A nanobody against glutathione S-transferase

The target is a glutathione S-transferase from Pentapetalae.

Target sequence: MAGKVILLDFWPSMFGMRCRIALALKGIQYEYKEEDLRNKSDLLLQMNPIHKKIPVLVHDGKPVCESLIILHYIDETWPDKCPLLPSDPYQRAQARFWADYVDKKFYDLGRKVWTTKGEEQEMGKKELIGSIKLLEGELGDKPFFGGEKLGFVDIALVPFTTWFHAYEVCGSFSIEAQCPKLMAWTKRCLEIECVSKSLADPHKVCDFVLQLKKALGIE

Starting nanobody, numbered sequentially along the chain: EVQLVESGGGLVQPGGSLRLSCAASGFTFSSYFMSWVRQAPGKGLEWIGRISTVGSTKYNPSLESLVTISRDNSKNTLYLQMNSLRAEDTATYYCAREHLDISYNYGDLEPDVWGQGTTVTVSS

All structures and outcomes here are computed predictions, not laboratory measurements.

Mutant 1. S31G+S56D+Y104R reduces predicted binding relative to the starting design, which remains the current lead. Binder D56 loses the serine's hydrogen bond to the target's G217 backbone. In CDR3, R104 trades the tyrosine's backbone bond to target K40 for one to I54, and sits near the like charge of target K53. Binder position 31 had little contact to lose. No single swap can be blamed.

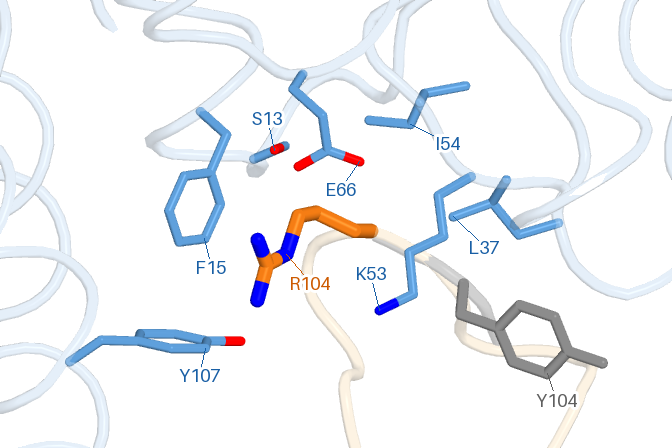
Y104R near target F15, K53 and I54, with the old side chain gray, the new one orange and target residues blue. Throughout, dashed lines are the polar contacts of just the one model drawn; the text counts only contacts that most of the models share.

Mutant 2. T53R+L109Y is expected to hurt badly, and yields no reliable complex. In the current lead, binder T53 hydrogen-bonds to the target's T115 backbone and rests against T116, while binder L109 touches target L216. Both replacements are larger and may not fit.

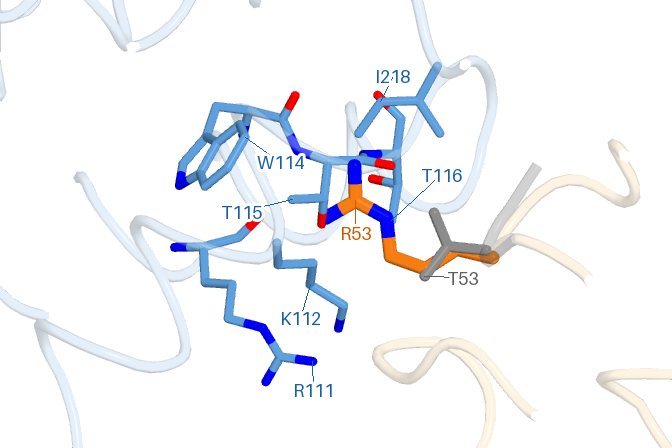
T53R, laid onto the earlier design's pose, near target W114, T115 and T116.

Mutant 3. With S31W+Y106E, predicted affinity decreases sharply, and the nanobody cannot be placed with confidence. Binder S31 only grazes the target, but binder Y106 lies against target F10, L37, R38, F208 and L212 and hydrogen-bonds to R38. A carboxylate probably suits this largely hydrophobic patch poorly, though the bulky tryptophan may contribute.

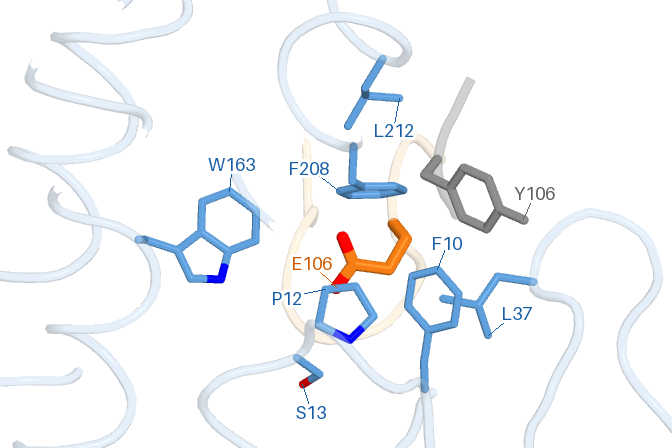
Y106E among target F10, L37, F208 and L212.

Mutant 4. Y104E+Y106E severely underperforms in silico. The binder's Y104 lay along target K40, K52 and K53, and its Y106 beside target R38, so acids might seem complementary. Yet no dependable pose emerges, suggesting that opposite charge cannot replace the packing of these rings.

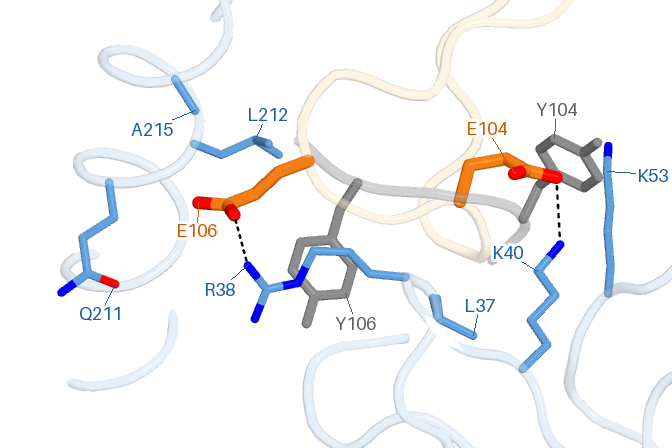
Y104E+Y106E near target R38, K40, K53 and L212.

Mutant 5. S31N+R50G+G107S makes the modelled interaction much weaker, leaving its geometry uncertain. All three original binder residues are marginal at the interface, so contacts do not explain the loss. Adding one glycine and removing another might alter the shapes of the loops.

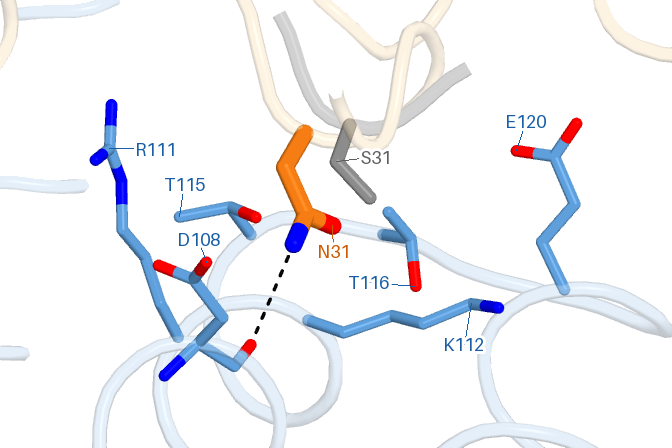
S31N near target R111, K112 and E120.

Mutant 6. Predicted binding is greatly reduced by T53H+H99D+S103E, with no trustworthy pose. Binder S103 had hydrogen-bonded to target S13 and the I54 backbone, and glutamate there may bury an unpaired charge. The swaps also replace binder T53, which held the target's T115 backbone, and binder H99, which skimmed target K53, so the cause is unresolved.

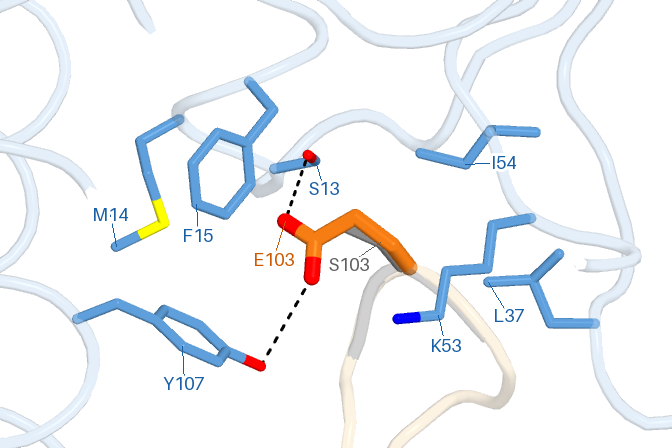
S103E near target S13, F15 and I54.

Mutant 7. F33W+I102Y is expected to hurt considerably, and no credible complex results. Binder F33 had covered target L216 and I218, while binder I102 touched target W163 and made a backbone bond to Y107. These hydrophobic contacts may leave little room for larger side chains.

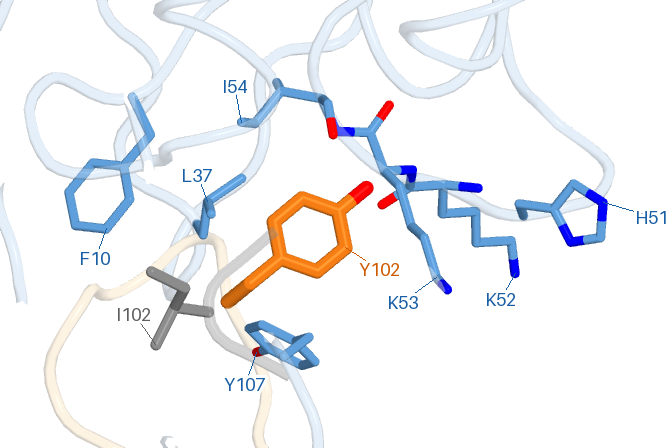
I102Y, laid onto the earlier design's pose, near target F10, K53 and Y107.

Mutant 8. S52N+S103M improves predicted binding and becomes the current lead. Where serine hardly reached the target, binder N52 hydrogen-bonds to the backbones of target L216 and G217. Binder M103 gives up the serine's bonds to target S13 and I54 and nestles among F10, S13, M14, F15, Y107 and W163. A longer polar group plausibly suits exposed backbone, and flexible methionine an aromatic pocket, but the gain belongs to the pair.

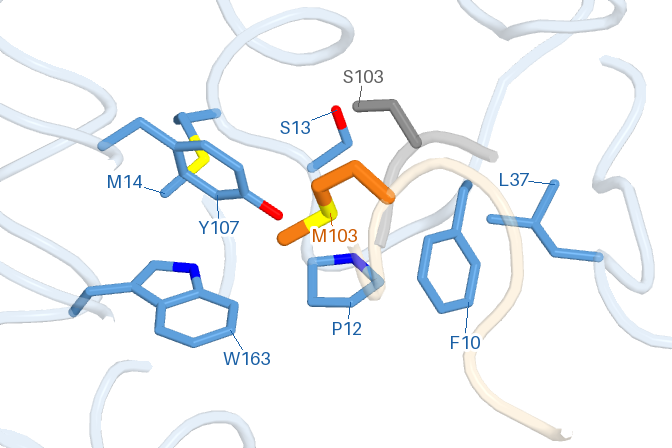
S103M among target F10, M14, Y107 and W163.

Mutant 9. M103S+Y104R leaves predicted binding essentially unchanged, and is not kept. Binder S103 touches less of the pocket, but binder R104 reaches target F15 and I54, and binder N105 gains a hydrogen bond to target K40. Either these contacts compensate, or methionine matters less than its packing suggests.

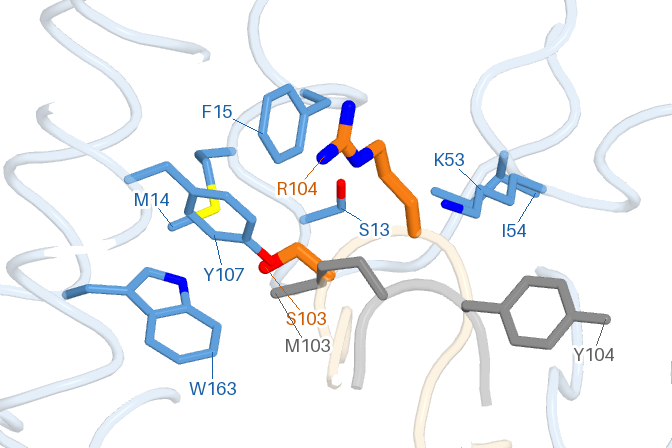
M103S+Y104R near target S13, F15, K53 and I54.

Mutant 10. The modelled interaction gets far weaker with L100Q+D101I+G107E, and no pose is reliable. Binder L100 had leaned on target R111, T115 and L216, and glutamine makes that side chain polar. Isoleucine cannot reproduce binder D101's salt bridge to target K53 or its hydrogen bond to Y107. Either change could matter, as could losing the binder's flexible G107.

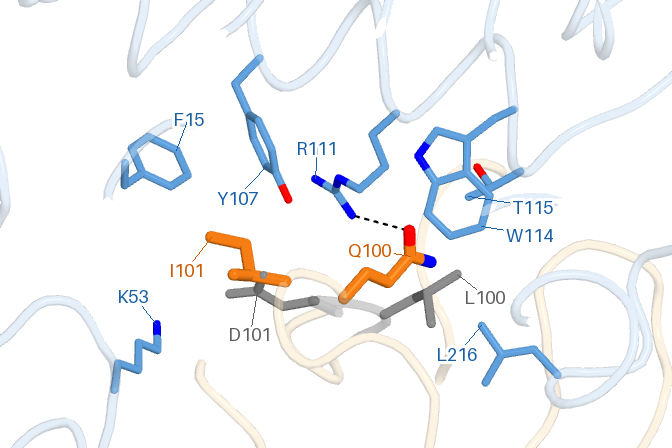
L100Q+D101I near target K53, Y107, R111 and L216.

Mutant 11. N52S+Y104W+Y106W underperforms the current lead in silico. Binder S52 still bonds to the target's G217 backbone but no longer to L216. Binder W104 reproduces the tyrosine's contacts, whereas W106 loses target L37 and the hydrogen bond to R38. That points tentatively to the swaps at 52 and 106.

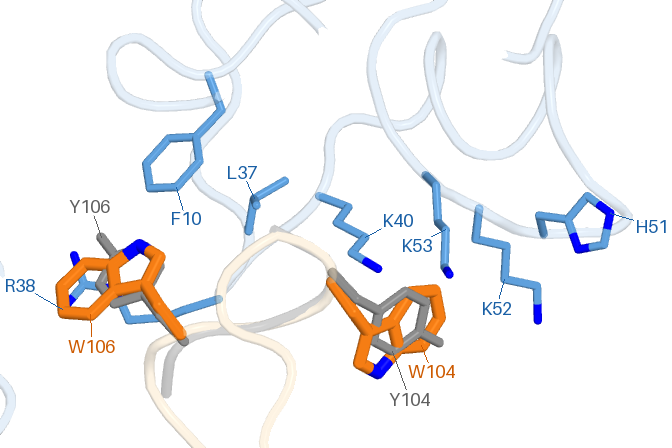
Y104W+Y106W near target F10, R38, K52 and K53.

Mutant 12. For S31T+I102W+G107D, predicted affinity decreases steeply. Binder D107 gains a salt bridge with target R38, and binder T31 bonds to target R111 instead of E120. However, binder W102 loses the isoleucine's contact with target W163 and its backbone bond to target Y107, which also parts from binder D101. The large ring may displace the centre of CDR3, at a cost the new salt bridge cannot repay.

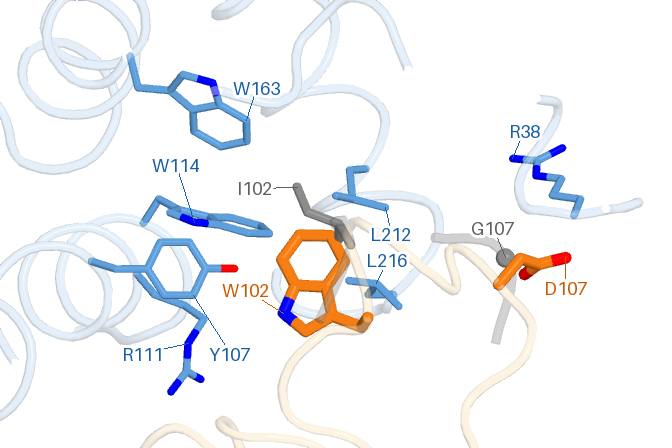
I102W+G107D near target R38, Y107, W114 and W163.

Mutant 13. T28S+H99Y+Y104K is expected to help, and all three swaps join the current lead. Binder S28 hydrogen-bonds to target E120, and binder Y99 both lies against and bonds to target R111, which histidine scarcely reached. Binder K104 keeps the backbone bond to target K40 and contact with K53, so positive charge appears tolerable there. Binder N105 also bonds to K40. Together these gains seem to outweigh binder Y106's loosened hold on target L37 and R38.

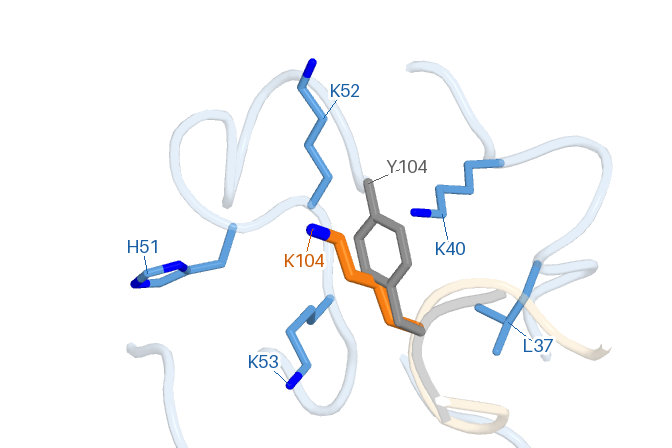
Y104K beside target K40, K52 and K53.

Mutant 14. Predicted binding is reduced with N52S+Y99H+M103S, which restores three starting residues. Binder position 52 loses its bonds to the target's L216 and G217 backbones, and position 99 lets go of target R111. Binder S103 exchanges broad pocket packing for bonds to target S13 and I54. The reverted residues appear valuable as a group.

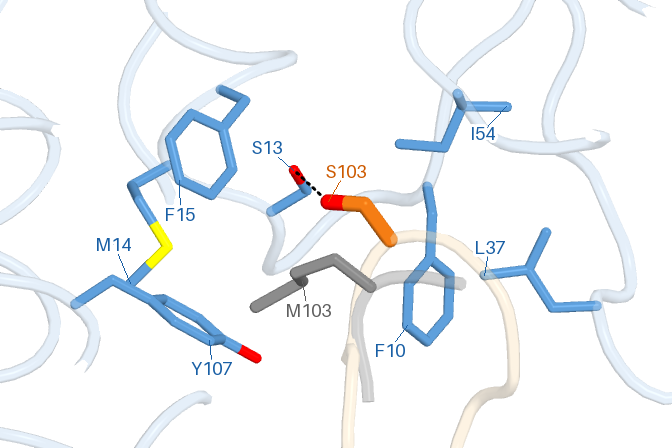
M103S near target S13, F15 and I54.

Mutant 15. With M103S+G107Y, predicted affinity is about the same, and the current lead stands. Binder S103 again bonds to target S13 and I54, while the new tyrosine settles against target L37 and R38. That added packing may offset the emptier pocket, or serine may simply be a workable alternative.

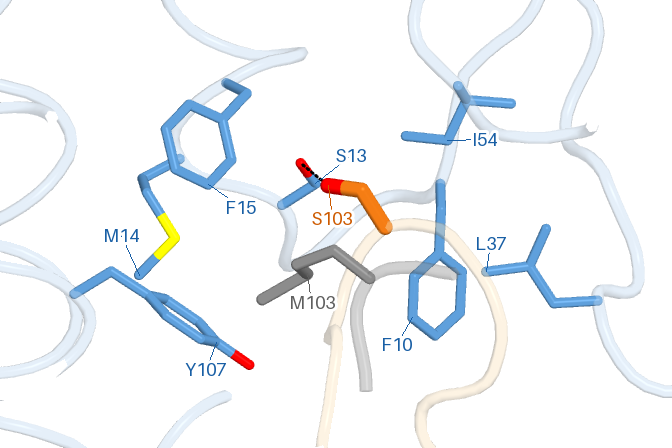
M103S with target F10, M14, I54 and Y107.

Mutant 16. F33I+N52P+Y106N weakens the modelled interaction and is set aside. Binder I33 still covers target L216 and I218, but proline cannot donate the hydrogen bonds that binder N52 made. Binder N106 touches target F10, L37 and R38 yet falls short of F208 and L212. The binder's S28 and S30 also lose their bonds to target E120, so the cost may be spread across the loops.

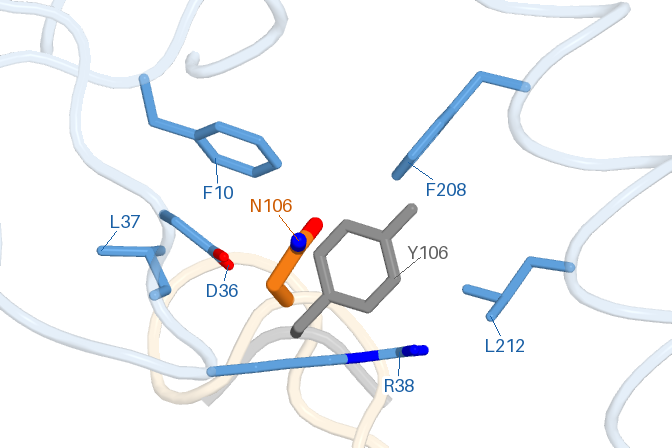
Y106N near target F10, R38, F208 and L212.

The best design is mutant 13, carrying T28S+S52N+H99Y+S103M+Y104K. It far outperforms the starting nanobody in silico, and its interface is predicted with confidence.

Final sequence: EVQLVESGGGLVQPGGSLRLSCAASGFSFSSYFMSWVRQAPGKGLEWIGRINTVGSTKYNPSLESLVTISRDNSKNTLYLQMNSLRAEDTATYYCAREYLDIMKNYGDLEPDVWGQGTTVTVSS

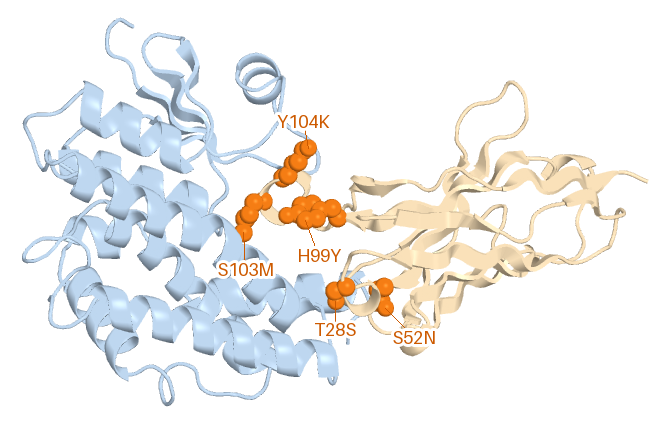
The final complex, with the target pale blue, the binder pale orange and side chains that differ from the start as orange spheres.

The predictions favor a CDR3 that covers the target's hydrophobic surfaces: aliphatic L100 and I102 against target W114, and tyrosine at 106 spanning target F10, F208 and L212. Methionine at binder position 103 fills the pocket by target F15 and W163, although serine holds level in some combinations. Binder D101 pairs with target K53, and binder Y99 with target R111. Position 104 seems more permissive, probably because it bonds through its backbone.

Around this core, the models favor well-placed hydrogen bonds: binder serines 28, 30 and 31 to target E120, binder T53 to the target's T115 backbone, and binder N52 to the target's L216 and G217 backbones, with binder F33 packed alongside. Every mutant that removes N52 has lower predicted binding.

The predictions disfavor acids at binder positions 103 and 106, aromatic rings at 102, large residues at 53, and replacing L100 and D101 together. Adding acids merely because target lysines or arginines are nearby brings no predicted gain. Since every mutant combines swaps, these single-position preferences remain inferences.